Client: A loop phenylalanine, the first of an adjacent pair, marks the site on my target, a STAS domain-containing protein from Amycolatopsis.

Target sequence: MTEDQWLPLSGSVVETIIQLHVRKEPGATVVSVEGEVDLLTAPRLAAVLTEQADGPAGLLVADLSTVDFFGAAGLEALAQAQRRAVRAGVSFRLVAGPQVRRLLSLLQSEQPLHVYESLAEAIG

Starting minibinder: SEFKRRIKKFLEKMKERLKEAGVENYEEAVEALDEAADEVIEAVEEEGVEEELDAQDAGALIEKALLAGKKDKEDAKEAAKDIVKKLKAQ

Predicted starting complex, target first:
């Protein structure tokens, strides 16, 4: 597969572009995403989300409300995480602002993603 | 046009990131990026929707075309046309 040909040989560049924060709450694991989700960084997002997809809380939330860029590679990372969560019986929800919501509508995912305007709505 | 300028700016950013990251097949990645951008430009100009796309849209469309076209360039062209069709429906 040619996807591996695009992976960075140095992880330090990726960490300057994207920052991921995992927070464990009663009833949910929340992964907050800052920076840019592009071809180089989306694999890191996918890895973190799939690592969290079988947690004991039964709910995984990806909080995209503060991303600066979110491209089609990001959508593929979310789809991968959703498939993993479904297999584990875990609900997967997104928090997204207007720009990410527009991208979702334009790129139309084959698997519907559950999108909320705020973290409180996604958890509650 | 402004749209082409946004495409060029995105391409320059991604090429720099790929070079700095040390990706093994940089020249192939650059060629694939350029080809995906060409397909997006063609589809957008054919439908006349340049003014409806901002900088984030331009970058996201290139990524979509690139991912669709990994195995077949016609898939990249089809993906670009599908996205443009959705833009006109809004």
């Amino acid at each position: 597969m040619t996807e591996d040909q695009w992976l960075p040989l140095s992880g330090s560049v990726v960490e300057t572009i994207i920052q991921l924060h995992v927070r464990k709450e009663p009833g949910a694991t929340v992964v907050s995403v800052e920076g840019e989700v592009d071809l180089l960084t989306a694999p890191r997002l996918a890895a973190v989300l799939t690592e969290q997809a079988d947690g004991p809380a039964g709910l995984l939330v990806a909080d995209l409300s503060t991303v600066d860029f979110f491209g089609a590679a990001g959508l593929e990372a979310l789809a991968q995480a959703q498939r993993r969560a479904v297999r584990a019986g875990v609900s997967f929800r997104l928090v997204a602002g207007p720009q990410v919501r527009r991208l979702l509508s334009l790129l139309q995912s084959e698997q519907p993603l559950h999108v909320y305007e705020s973290l409180a709505e996604a958890i509650g | 046009s402004e749209f082409k300028r946004r495409i060029k700016k995105f391409l320059e950013k991604m090429k720099e990131r790929l070079k700095e990251a040390g990706v093994e097949n940089y020249e192939e990645a650059v060629e694939a990026l350029d080809e995906a951008a060409d397909e997006v430009i063609e589809a957008v100009e054919e439908e006349g929707v340049e003014e409806e796309l901002d900088a984030q849209d331009a970058g996201a469309l290139i990524e979509k075309a690139l991912l669709a076209g990994k195995k077949d360039k016609e898939d990249a062209k089809e993906a670009a046309k599908d996205i443009v069709k959705k833009l006109k429906a809004q």

Consultant: Every structure and effect here is a computer prediction, with no laboratory measurement behind it. Each variant is compared with the baseline, the best design so far.

Client: What does E to D at position 63 of the binder do?

Consultant: It is predicted to diminish binding. E63, in the third helix, hydrogen-bonds to the target backbone at L39, A72 and A73. Aspartate keeps the A72 and A73 bonds but loses the L39 bond and the packing against D38, F69 and G71. It is probably too short to span these target segments.

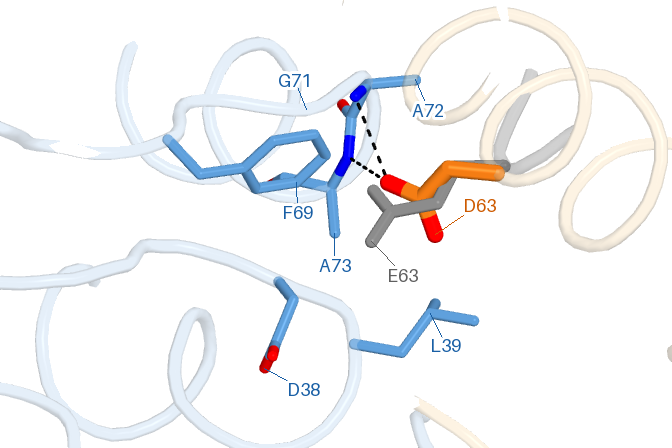
E to D at position 63 near target L39, A72 and A73, with the old side chain gray, the new one orange and target residues blue. Here and below, any dashes link polar atoms that lie close in one sampled model; the text counts only contacts that most of the models share.

Client: And A to L at position 21?

Consultant: This substitution is predicted to destabilize the complex. Alanine, in the first helix, nestles against target P8 and V13, its backbone hydrogen-bonded to that of L9. Leucine keeps V13 and reaches L40, but gives up P8 and the backbone bond, apparently a poor trade in these surroundings.

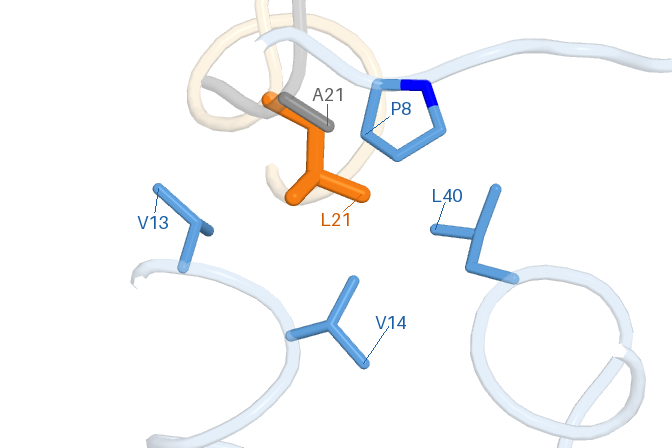
A to L at position 21, with target P8, V13, V14 and L40.

Client: Suppose we combine R to Q at position 17, L to I at 18, N to L at 25 and Q to F at 90?

Consultant: Predicted binding diminishes sharply, and the binder has no reliable placement. In the baseline, its R17 forms salt bridges with target E36 and D38, and its L18 rests on W6 and L40; the other two positions are peripheral. Losing the charge may matter, but no substitution can be singled out.

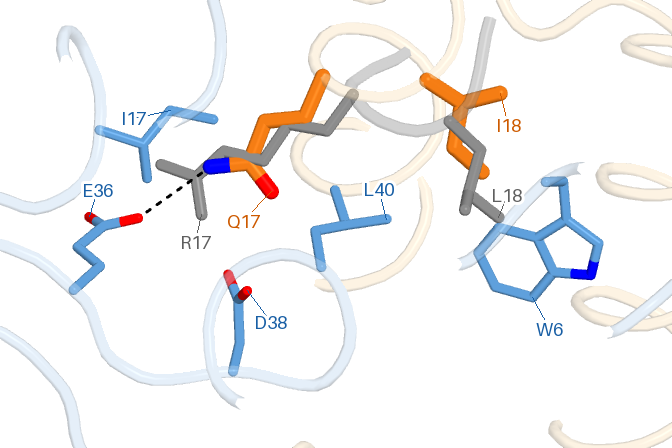
R to Q at position 17 and L to I at 18, with target W6, I17, E36, D38 and L40.

Client: What about L to F at position 33?

Consultant: Binding is predicted to stay about the same. This second-helix residue trades target W6 for L39, while binder L18 also leaves W6. One hydrophobic contact seems to compensate for others, so the baseline stands.

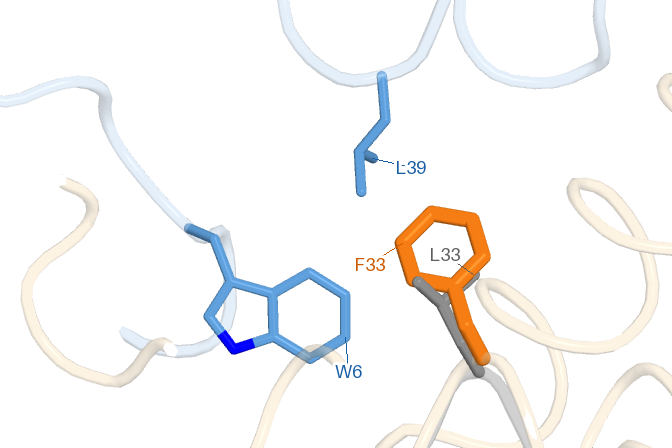
L to F at position 33, with target W6 and L39.

Client: How about M to R at position 14 with L to Y at 87?

Consultant: The pair is predicted to boost binding and becomes the baseline. Methionine only lies against target D38, whereas arginine forms salt bridges with both E36 and D38, a natural match for this acidic loop. Tyrosine, in the fourth helix, keeps leucine's contact with target L106, and binder D54 gains a salt bridge to R102. The charge pairing is a plausible cause, though neither substitution is isolated.

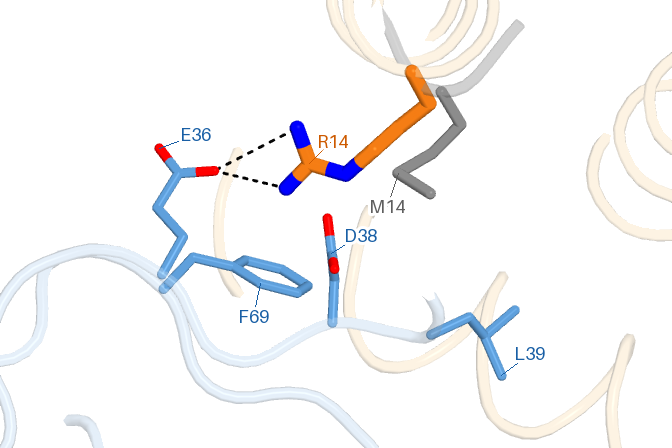
M to R at position 14, with target E36, D38, L39 and F69.

Client: Take R to M at position 17, A to L at 21, G to A at 22 and E to P at 28.

Consultant: Together they are predicted to destabilize the complex severely, leaving no trustworthy pose. Methionine cannot make arginine's salt bridges, and leucine enlarges a residue tucked against target P8, V13 and L40. Binder positions 22 and 28 have little or no target contact beforehand. The blame cannot be apportioned.

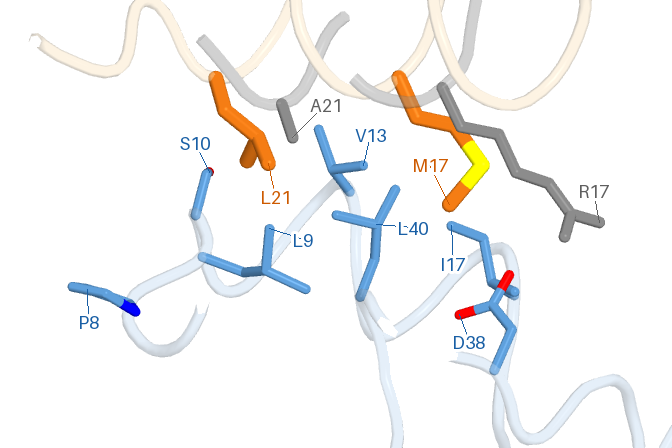
A to L at position 21 and R to M at 17, with target P8, V13, I17, D38 and L40.

Client: What happens with K to Y at position 64?

Consultant: Tyrosine is predicted to stabilize the complex, and it carries forward. Like lysine, it lies against target A72 and L107, but a broad ring probably covers this nonpolar patch better than a flexible, charged chain. Binder I83 also gains packing against L106 and L107.

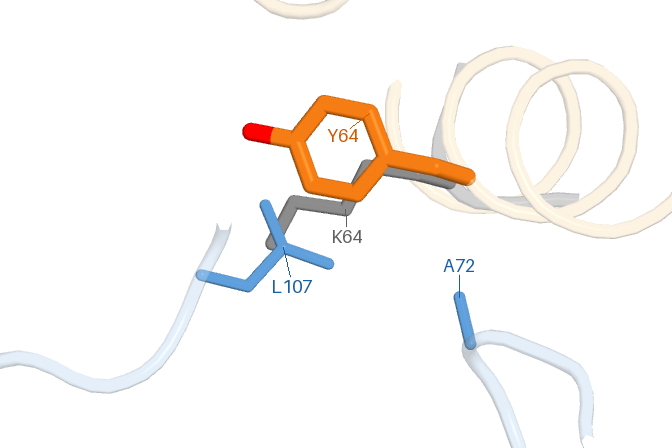
K to Y at position 64, with target A72 and L107.

Client: And A to R at position 21 plus Y to R at 87?

Consultant: These are predicted to diminish binding greatly, with no dependable pose. Both put a charge where the baseline meets nonpolar target residues: P8, V13 and L40 for the alanine, L106 for the tyrosine. Either mismatch could be responsible.

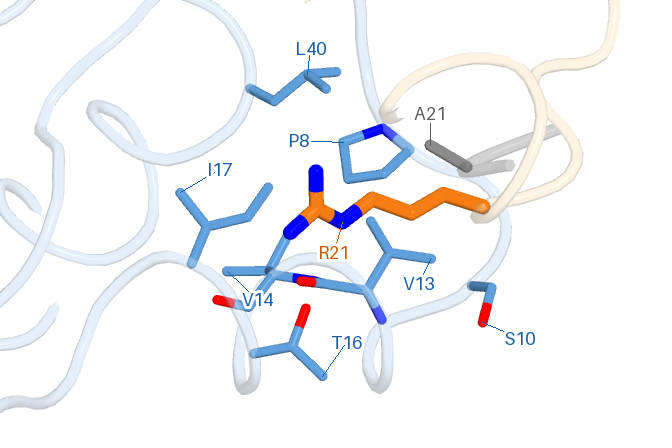
A to R at position 21, laid onto the earlier design's pose, with target P8, V13, I17 and L40.

Client: What of A to E at position 60 with E to V at 63?

Consultant: The complex is predicted to be strongly destabilized. E60 keeps alanine's contact with target L103 and adds a hydrogen bond to the backbone of A72, but valine cannot make E63's side-chain hydrogen bonds. Binder F10 also leaves target F69, and binder K13 and R14 lose their salt bridges to E36. Moving the carboxylate one helical turn does not appear to replace it.

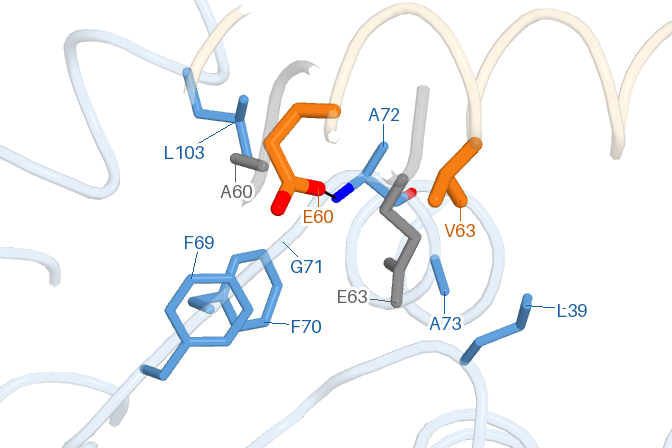
E to V at position 63 and A to E at 60, with target L39, G71, A72, A73 and L103.

Client: Then E to H at position 63, alone?

Consultant: Histidine is predicted to diminish binding substantially. It hydrogen-bonds to the target backbone at L39 and A72 but no longer A73, and binder R17 loses its salt bridge with D38. Backbone amides at the start of a helix often welcome a carboxylate, which may explain why a mostly neutral ring serves poorly.

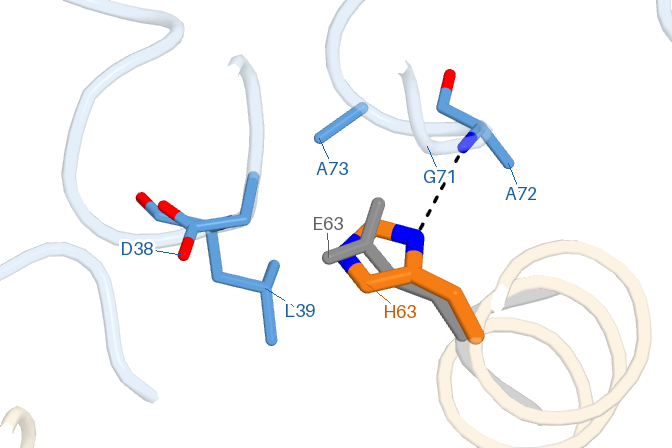
E to H at position 63, with target D38, L39, G71, A72 and A73.

Client: How do E to P at position 28 and L to M at 66 fare?

Consultant: Predicted stability is essentially unchanged, so neither is kept. Methionine covers target W6 and L39 just as leucine does, and proline only grazes Q5 from a position that previously has no lasting contact.

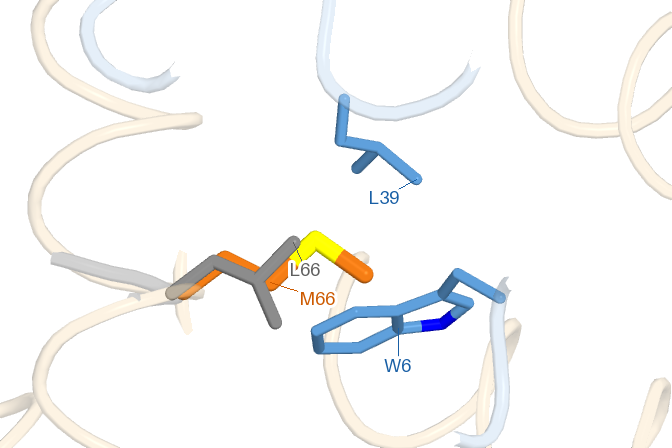
L to M at position 66, with target W6 and L39.

Client: Consider R to A at position 17, A to Y at 21, E to D at 28 and L to K at 67.

Consultant: That set is predicted to destabilize the complex markedly. Tyrosine adds contact with target V14, and aspartate meets M1, but the binder's backbone bonds to L9 and S10 disappear. Alanine gives up the salt bridges to E36 and D38, while lysine keeps L39 but loses leucine's hold on A72 and A73. These losses probably outweigh the additions.

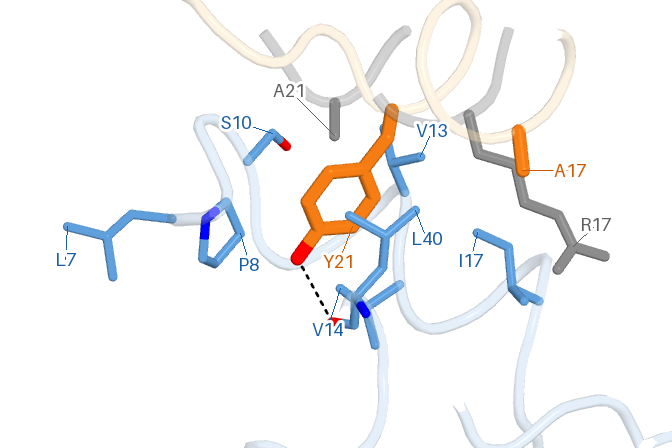
A to Y at position 21 and R to A at 17, with target P8, V13, V14, I17 and L40.

Client: What does K to R at position 13 do?

Consultant: It is predicted to leave binding much as it is. Lysine's salt bridge with target E36 gives way to a glancing contact, at no evident cost. The baseline keeps lysine.

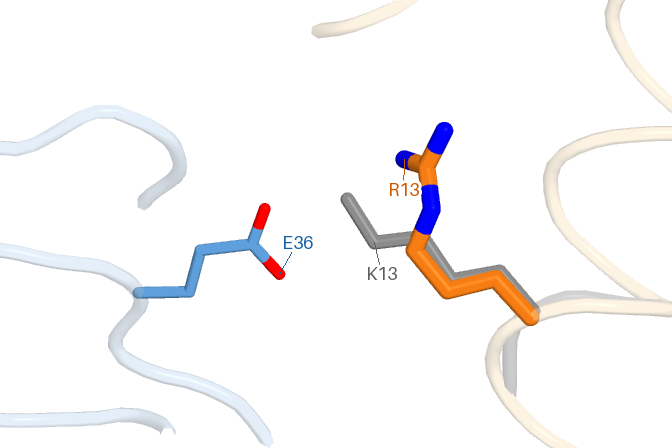
K to R at position 13, with target E36.

Client: And G to F at position 22?

Consultant: No appreciable change in stability is predicted, and glycine stays. The ring rests on target L9, which this loop position otherwise only skims. Binder A32 gains contact with W6 as L18 loses it, so the added packing brings no net benefit.

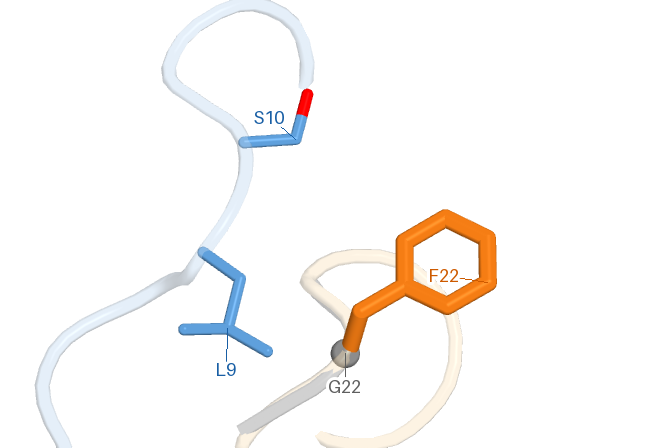
G to F at position 22, with target L9 and S10.

Client: What about K to I at position 13?

Consultant: Predicted binding holds roughly level, so this is not adopted. Isoleucine has no persistent target contact at all. The lysine's bridge to E36 looks dispensable, perhaps because binder R14 and R17 already pair with that acid.

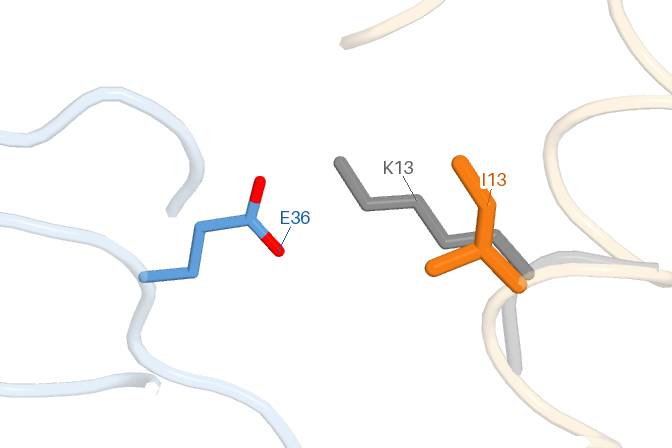
K to I at position 13, with target E36.

Client: Suppose we make R to N at position 17, L to M at 18, A to L at 21 and K to G at 71?

Consultant: This variant is predicted to boost binding and becomes the baseline. Asparagine replaces the salt bridges with a hydrogen bond to target E36 and still contacts target I17. Leucine spreads across the target's hydrophobic V13, V14, I17 and L40. Methionine only brushes L40, and binder position 71 stays clear of the target. Binder Q56 shifts its hydrogen bond from the backbone of D68 to F70.

Since L21 is unfavorable alone in the starting design, its value seems to depend on its neighbors. Smaller N17 may make room while R14 serves the acidic loop, but the credit belongs to the whole set.

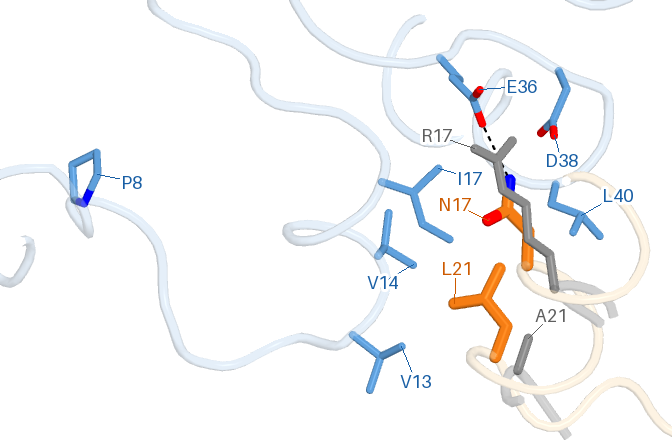
A to L at position 21 and R to N at 17, with target V13, V14, I17, E36, D38 and L40.

Client: And E to D at position 63 with K to L at 86?

Consultant: The combination is predicted to diminish binding. Leucine settles against target L106, which lysine hardly reaches, and aspartate avoids glutamate's close approach to the like-charged D38. Yet the hydrogen bond to target L39 is lost again, as is binder Q56's bond to F70. This fits the idea that position 63 needs glutamate's reach.

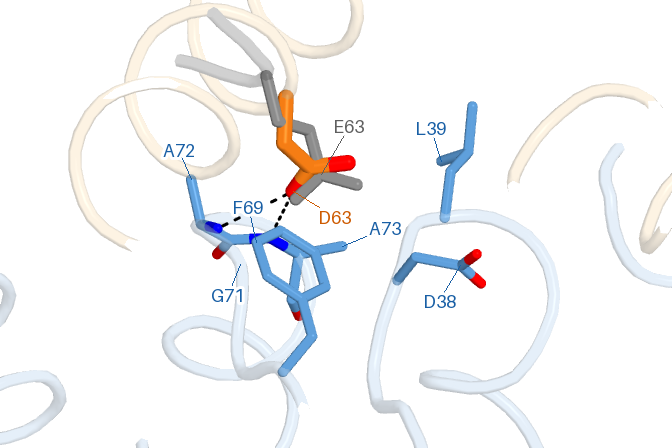
E to D at position 63, with target D38, L39, G71, A72 and A73.

Client: Which design comes out best overall?

Consultant: The one carrying R14, N17, M18, L21, Y64, G71 and Y87. It is predicted to bind far better than the start, with a confidently modelled interface.

Final sequence: SEFKRRIKKFLEKRKENMKELGVENYEEAVEALDEAADEVIEAVEEEGVEEELDAQDAGALIEYALLAGKGDKEDAKEAAKDIVKKYKAQ

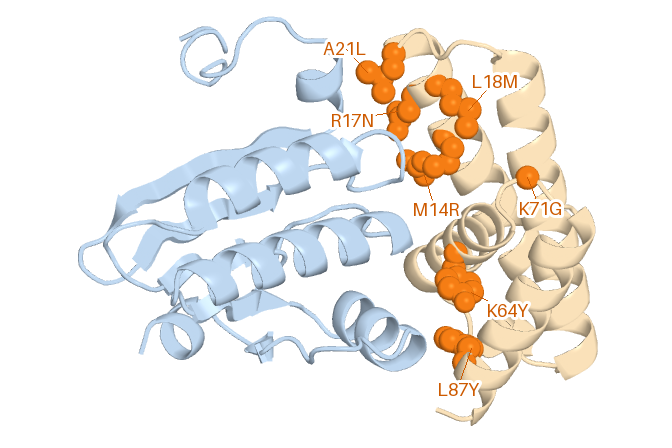
The whole final complex, with the target pale blue, the binder pale orange and side chains that differ from the start as orange spheres.

Client: So what does this target want from a binder?

Consultant: The predictions favor glutamate at binder position 63, linking the target backbone at L39, A72 and A73. Around it they favor hydrophobic cover: Y64 on target A72 and L107, L67 on L39, A72 and A73, and I83 and Y87 on L106. The best design also matches charges, with binder R14 facing E36 and D38, and D54 and D57 facing R102. Its L21 covers the patch around target V13, though that is favored only in the combination that includes polar N17.

Binder positions 13, 22, 28, 33 and 66 tolerate the substitutions tried without predicted gain. The predictions argue against shortening E63 or removing its charge and, less firmly because the substitutions come in groups, against putting charged side chains at positions 21, 67 and 87, which face nonpolar target surfaces.